# Mutational analysis of a nanobody designed against V.NmeAIP

The target was the type II nicking enzyme V.NmeAIP from Neisseria meningitidis serogroup A.

Target sequence: MTDIFTTSKRSFVMLKIHSKETKPEVLVRKFLFFQGFRYRKNDKRYVGKPDIVLSKYKTVVFIHGCFWYGHSCNKGHIPKSNTDFWLEKITKNCERDIKNETELEKIGFKVIVVWECELKNKAICRERLNRLVREIKDAV

Starting nanobody, numbered sequentially: QLQLVESGGGLVQAGGSMRLSCAASGSQDESIDGWHRQAPGKQRELVAAILKTGYSGDDSVKGRFTISRDNTKNTVYLQMNSLKVEDTAVYYCARLDLSHTREIYWGQGTQVTVSS

A model of the two together, with the target as the first chain:
Amino acid sequence: MTDIFTTSKRSFVMLKIHSKETKPEVLVRKFLFFQGFRYRKNDKRYVGKPDIVLSKYKTVVFIHGCFWYGHSCNKGHIPKSNTDFWLEKITKNCERDIKNETELEKIGFKVIVVWECELKNKAICRERLNRLVREIKDAV
Amino acid sequence: QLQLVESGGGLVQAGGSMRLSCAASGSQDESIDGWHRQAPGKQRELVAAILKTGYSGDDSVKGRFTISRDNTKNTVYLQMNSLKVEDTAVYYCARLDLSHTREIYWGQGTQVTVSS
């Protein structure tokens, strides 16, 4: 059976949803829904309010914007204007995220991070989303 | 394993200058290096940050502190000028790895004491 995001014409509607107008978290949630997963979104009971909580798999998924978290891709470029403000903001975001992920792991959750840059290119996006399914189902 | 070792702290009179050094035992492809400080009874605060490229902010403690790096020595510096008693704190260097694993490494801290 072909992947939901294959290059076939029947997948074209999902590629249009993938467009720049679709927020990364919405794209990932719709994909998981079509794969048959049940999940909670933005669950405030868990530190960091994970974008997706899959209780059956003891797994949380965070979708991170590359700019605000200083990811090594091109979108992590820090603006030259007001650089100390941006470096402080990115540093604090990353420190908070590391702390939250550690706390979730301590209570038994598997933590998966999906980066915005992994979802921009249609081919890379398809591969990343297929890998996400495998990561969620992996017992280890 | 990456280790960060601070040096250069100590006692200095108000109005004086001091340079802190942070030597790293490993390297990262992409990182933000920074200096934080924690004064007695206060929360730790970011003082200055610098990219591996050497790009940093312009306004560090009202222009009195300058962060810099020497990539050939894998070392980050904090030049502190016109020191005031309120600058008394433990100074920590930190390296935030910007890779997918995103780890933060802390040094042990070095005491800076500014006397009047």
């Amino acid at each position: 059976m072909t992947d939901i995001f294959t290059t076939s014409k029947r997948s074209f509607v999902m590629l249009k949803i993938h467009s720049k107008e679709t927020k990364p978290e919405v794209l990932v949630r719709k994909f998981l829904f079509f794969q048959g997963f049940r999940y909670r979104k933005n669950d405030k009971r868990y530190v960091g309010k994970p974008d997706i909580v899959l209780s059956k798999y003891k797994t949380v998924v965070f979708i991170h914007g590359c700019f605000w978290y200083g990811h090594s891709c091109n979108k992590g470029h820090i603006p030259k204007s007001n650089t100390d403000f941006w470096l402080e903001k990115i540093t604090k975001n990353c420190e908070r995220d590391i702390k939250n992920e550690t706390e979730l792991e301590k209570i038994g959750f598997k933590v998966i991070v999906v980066w915005e840059c992994e979802l921009k290119n249609k081919a890379i996006c398809r591969e990343r989303l297929n890998r996400l399914v495998r990561e969620i189902k992996d017992a280890v | 394993q990456l280790q960060l070792v601070e040096s250069g702290g100590g006692l200095v009179q108000a109005g004086g200058s001091m340079r802190l050094s942070c030597a790293a035992s490993g390297s990262q492809d992409e990182s933000i290096d920074g200096w934080h400080r924690q004064a007695p009874g206060k929360q730790r605060e970011l003082v200055a940050a610098i990219l591996k490229t050497g790009y940093s902010g312009d306004d560090s403690v009202k222009g009195r502190f300058t962060i810099s790096r020497d990539n050939t020595k894998n070392t980050v510096y904090l030049q502190m000028n016109s020191l005031k008693v309120e600058d008394t704190a433990v100074y920590y260097c930190a390296r935030l790895d910007l890779s997918h694993t995103r780890e933060i490494y802390w040094g042990q801290g070095t005491q800076v004491t500014v006397s009047s």

All structures and binding outcomes described here were predicted computationally, and none was measured.

## Round 1

Modeling suggested that Ala49Phe in CDR2 and Leu98His in CDR3 together left binding as poor as in the starting design. Neither design could be placed reliably on the target, so no contacts could be assigned to the new rings. The starting design remained the parent, the best design so far.

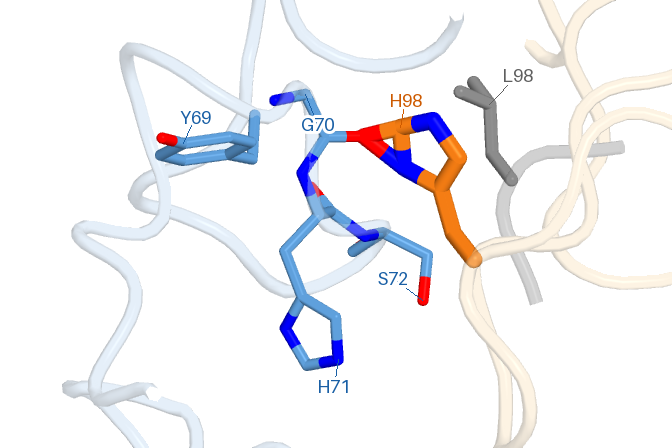
Leu98His is shown with the old side chain in gray, the new one in orange, and target Tyr69, Gly70, His71 and Ser72 in blue. The close-ups each come from a single predicted structure, whose polar contacts are dashed; the text goes by what most predictions agree on, which may be fewer bonds.

## Round 2

With Gly57Arg in CDR2, the binder was expected to grip the target as loosely as the parent did. Adding this long, positive side chain did not establish a binding mode, and the mutation was dropped.

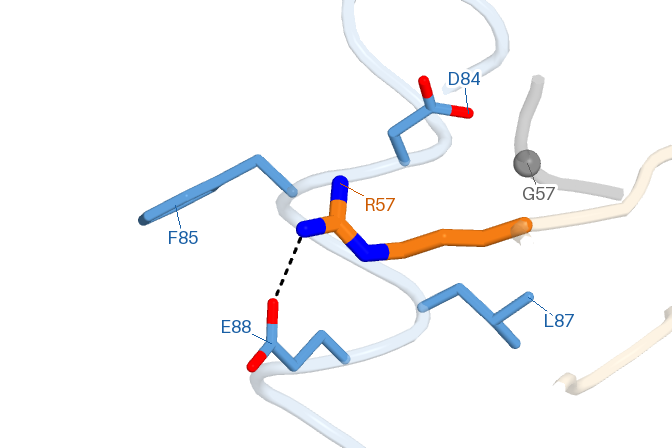
Gly57Arg is overlaid on the parent near target Asp84, Phe85, Leu87 and Glu88.

## Round 3

Predicted affinity after Gly57Arg plus Thr101Arg stood above that of the parent. A defined interface emerged, with binder Arg57 lying against the target's helical Asp84, Leu87 and Glu88 and forming a salt bridge to Glu88.

Because Gly57Arg alone had not helped, Arg101 in CDR3 evidently contributed, although it held no stable contact that would explain how. Extra positive charge may have suited this acidic surface. Both mutations were carried forward.

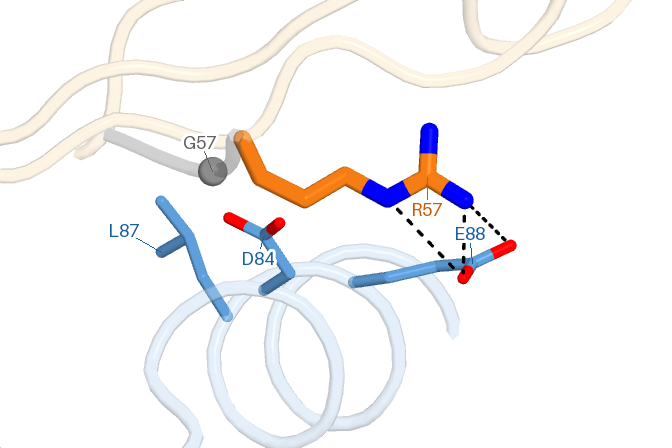
Gly57Arg is overlaid on the parent beside target Asp84, Leu87 and Glu88.

## Round 4

Weaker binding was computed for Arg102Leu in CDR3. The parent's Arg102 had formed salt bridges with target Asp97 and Glu101 while resting against Ile98 and Trp115. With leucine, the binder lost its defined placement, suggesting that a purely nonpolar side chain was insufficient here. The parent was kept.

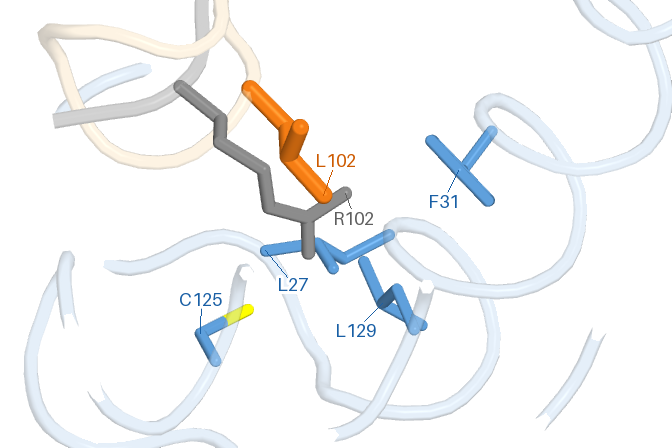
Arg102Leu is overlaid on the parent near target Leu27, Phe31, Cys125 and Leu129.

## Round 5

Modeling suggested that, upon Ile104Gln in CDR3, the binder lost affinity. Ile104 had leaned on the target helix at Glu95 and Ile98, whereas the mutant had no reliable orientation. A polar amide was probably a poor partner for target Ile98, and the mutation was discarded.

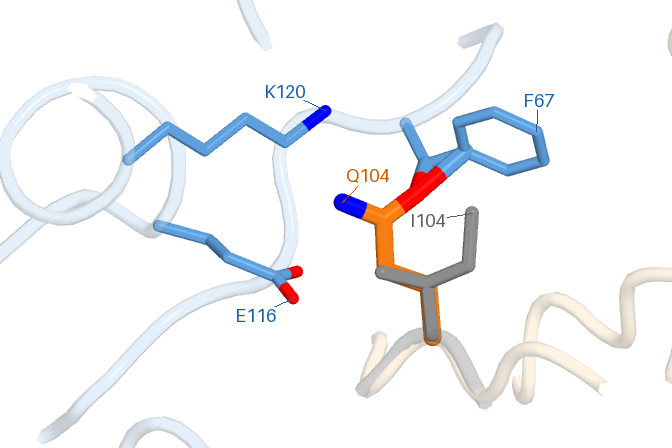
Ile104Gln is overlaid on the parent near target Phe67, Glu116 and Lys120.

## Round 6

With Ile32Thr in CDR1 and Tyr55Trp and Arg57Asn in CDR2, the binder was expected to grip more loosely than the parent. Ile32 had contacted target Leu87, Tyr55 had met target Lys80 and Thr83, and Arg57 had paired with target Glu88. The binding mode became uncertain, but the effects of added polarity, added bulk and lost charge could not be separated. None was kept.

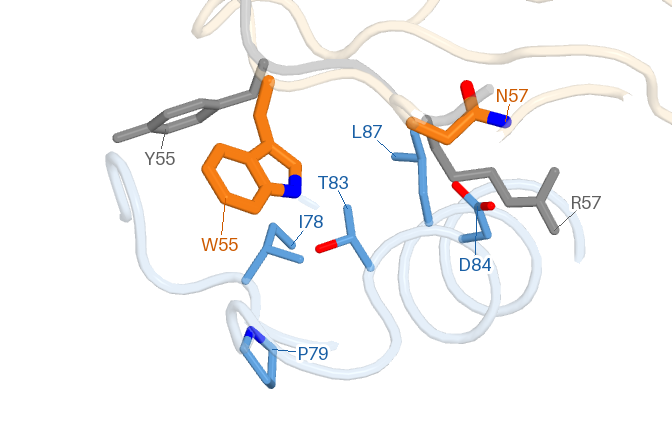
Tyr55Trp and Arg57Asn are overlaid on the parent near target Ile78, Thr83, Asp84 and Leu87.

## Round 7

Predicted affinity after Tyr55Thr, Arg57Tyr and Arg102Gln fell below that of the parent. The binder gave up the ring beside target Lys80 and Thr83, along with two arginines that had bridged to target Glu88, Asp97 and Glu101. No dependable interface remained, possibly because charge pairing was reduced, although no single mutation could be blamed. The parent stood.

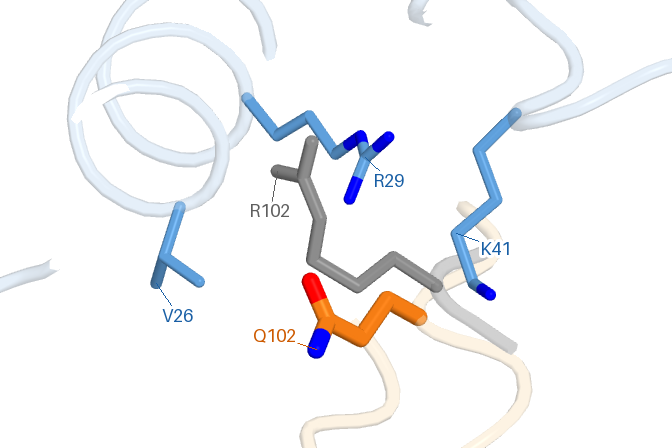
Arg102Gln is overlaid on the parent near target Val26, Arg29 and Lys41.

## Round 8

For Leu96Ile with Arg102His, both in CDR3, the computed binding was weaker. Leu96 had touched target Cys94, but the mutant's contacts could not be resolved. Histidine, shorter than arginine and mostly neutral, would probably not sustain the salt bridges to target Asp97 and Glu101, although this round did not isolate it. The pair was dropped.

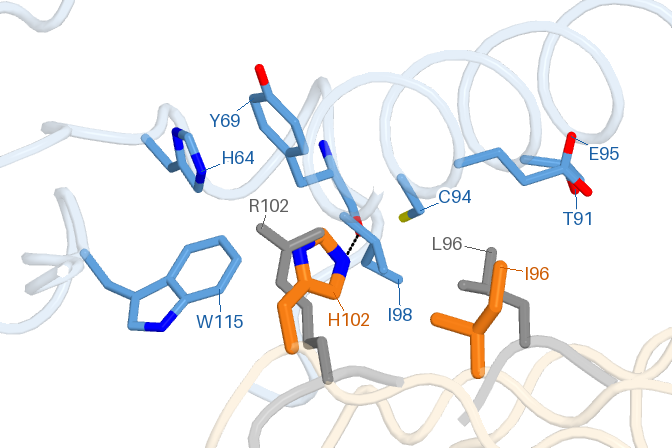
Leu96Ile and Arg102His appear with target Cys94, Glu95, Ile98 and Trp115.

## Round 9

Modeling suggested that Arg102Pro with Ile104Gln cost the binder affinity. Both original side chains had contacted target Ile98, and without them the placement was indeterminate. Proline removed a charge and may have distorted CDR3, while Ile104Gln had already been unfavorable alone. Neither was retained.

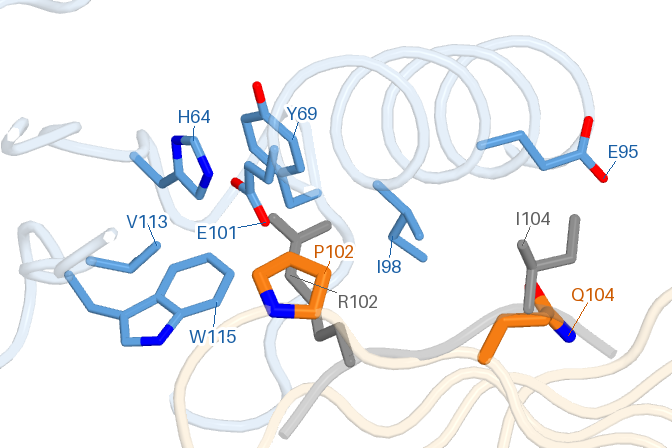
Arg102Pro and Ile104Gln appear with target Glu95, Ile98, Glu101 and Trp115.

## Round 10

Once Leu96Tyr was made, the binder was expected to hold the target more loosely than the parent did. Leucine had sat against target Cys94, whereas the tyrosine variant found no convincing position. The larger ring may not have fitted against this helix. The parent was unchanged.

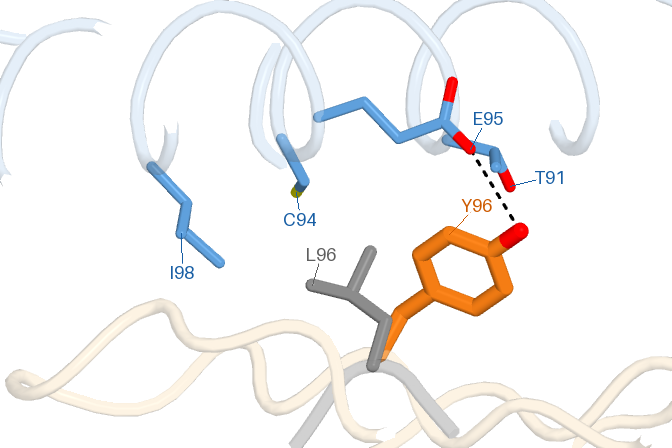
Leu96Tyr appears with target Thr91, Cys94, Glu95 and Ile98.

## Round 11

Predicted affinity after Leu96Ile stood slightly above that of the parent. Isoleucine kept the contact with target Cys94 and added Thr91 and Glu95, although binder Leu98 lost its own contact with Cys94. Branching nearer the backbone may have matched the helix surface better at the same size. The mutation was carried forward, and it pointed to Arg102His as the likely liability in round 8.

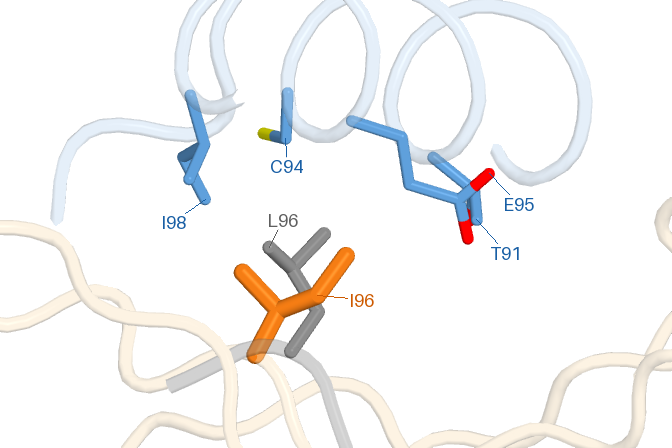
Leu96Ile appears with target Thr91, Cys94, Glu95 and Ile98.

## Round 12

For Ile104Leu, the computed binding was slightly tighter. Leucine met target Glu95 and Ile98 just as isoleucine had, while binder Glu30 lost contact with target Ser72. These contacts did not explain the small gain, but the result fitted a preference for an aliphatic side chain here. Leu104 was retained.

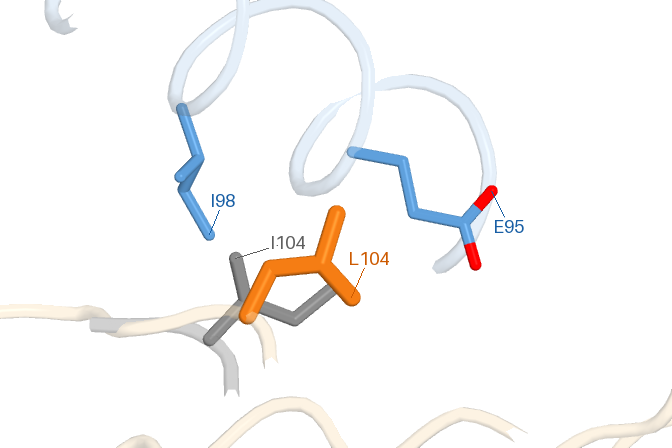
Ile104Leu appears with target Glu95 and Ile98.

## Round 13

Modeling suggested that, upon Gly54Ala, Tyr55Phe and Glu103Lys, the binder gained affinity. In CDR2, Ala54 grazed target Thr83 and Leu87, where glycine had made no lasting contact. Phe55 lost tyrosine's hydrogen bond to the target Lys80 backbone and its packing against Lys80 and Thr83, and only brushed Asp84 and Leu87. In CDR3, position 103 stayed in marginal contact with target Ile98.

Binder Leu51 now reached target Gly76, and binder Lys52 and Ser56 hydrogen-bonded to the target backbone at Lys75 and Asp84, respectively. Binder Arg57 lost its salt bridge and its contacts with Asp84 and Leu87. A resettled CDR2 or greater positive charge could have accounted for the gain. All three mutations were carried forward.

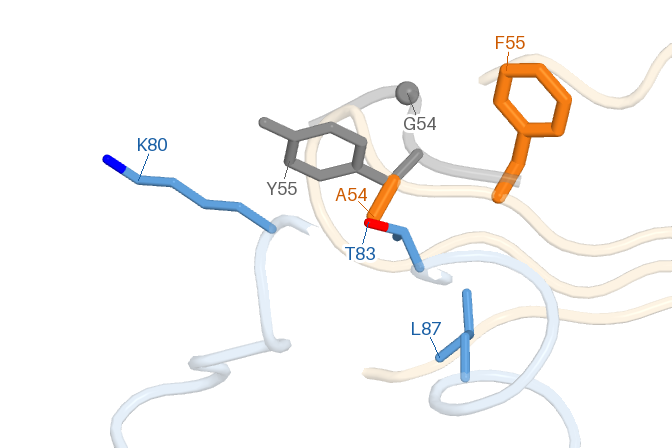
Gly54Ala and Tyr55Phe appear with target Lys80, Thr83 and Leu87.

## Round 14

With Ser56His and Leu98Ser, the binder was expected to grip more tightly than the parent. Like serine, His56 lay against target Asp84, Leu87 and Glu88 and hydrogen-bonded to Asp84, although the bond to that residue's backbone disappeared. Ser98 gave up leucine's contact with target Gly70 and found no stable partner.

Elsewhere, binder Glu30 regained target Ser72, binder Ile96 reached target Ile98, and the binder's His100 backbone hydrogen-bonded to target Trp115. Binder Ile32, Leu51 and Lys52 lost their respective interactions with target Leu87, Gly76 and Lys75. Closer seating of CDR3 may have explained the gain, but neither mutation could be credited alone. Both were kept.

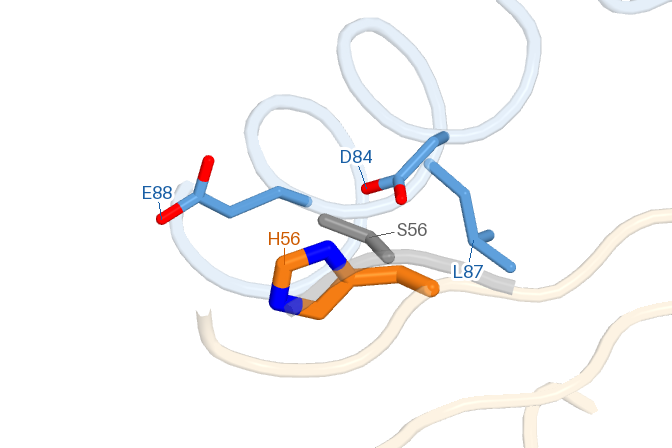
Ser56His appears with target Asp84, Leu87 and Glu88.

## Round 15

Predicted affinity after Glu30His, His100Asp and Arg102Gln stood about level with that of the parent. In CDR1, His30 kept the contact with target Ser72, added His71, and hydrogen-bonded to the backbone of Gly70 and His71. Asp100 preserved the backbone hydrogen bond to target Trp115 but lost histidine's packing against Trp115 and Glu118 and its bond to Glu118.

Gln102 reproduced arginine's hydrogen bond to the target Tyr69 backbone and its contact with Trp115, and added Ile98. The parent's Arg102 no longer formed salt bridges, which may explain why a neutral, polar replacement was tolerated here. Gains and losses perhaps balanced, and the parent was kept.

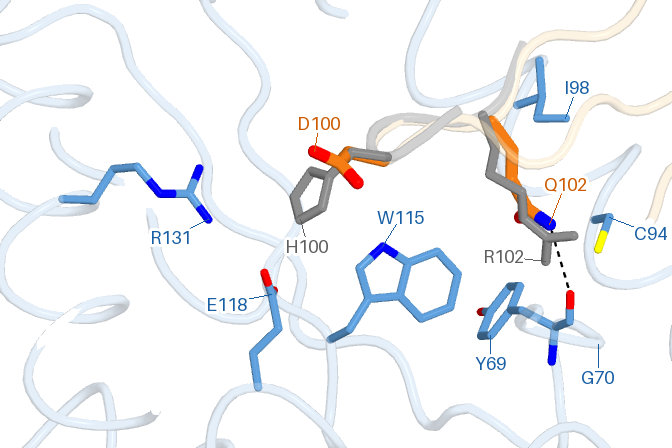
His100Asp and Arg102Gln appear with target Tyr69, Ile98, Trp115 and Glu118.

## Final design

The round 14 design was the best overall, with a confidently modeled interface and far better predicted binding than the start. It carried Gly54Ala, Tyr55Phe, Ser56His, Gly57Arg, Leu96Ile, Leu98Ser, Thr101Arg, Glu103Lys and Ile104Leu.

Final sequence: QLQLVESGGGLVQAGGSMRLSCAASGSQDESIDGWHRQAPGKQRELVAAILKTAFHRDDSVKGRFTISRDNTKNTVYLQMNSLKVEDTAVYYCARIDSSHRRKLYWGQGTQVTVSS

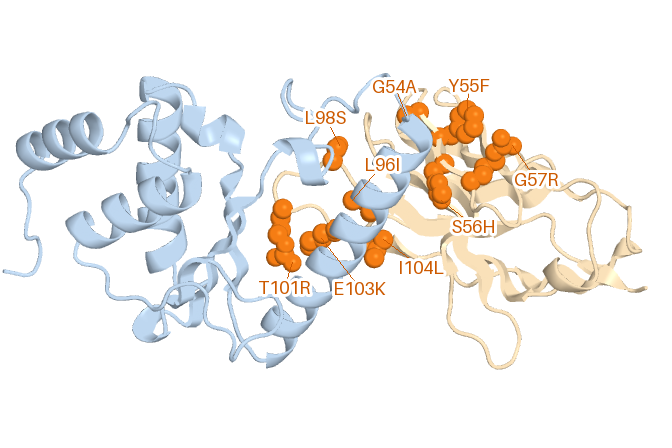
The final complex shows the target in pale blue, the binder in pale orange and the mutated side chains as orange spheres.

## What the predictions favored

The predictions favored aliphatic side chains at binder positions 96 and 104, against the target helix at Cys94, Glu95 and Ile98. They also favored basic or hydrogen-bonding partners for the surrounding acids. In the final model, binder Arg101 formed salt bridges with target Glu101 and Glu105, binder His56 and framework Lys62 engaged target Asp84, and framework His36 bonded to target Glu95. Binder His100 and Arg102 covered target Trp115, while binder Ala49 and Leu51 helped cover target Leu87.

Position 102 appeared to need a long, polar side chain. The clearest substitutions to avoid were leucine there, a bulky tyrosine at 96 and a polar glutamine at 104.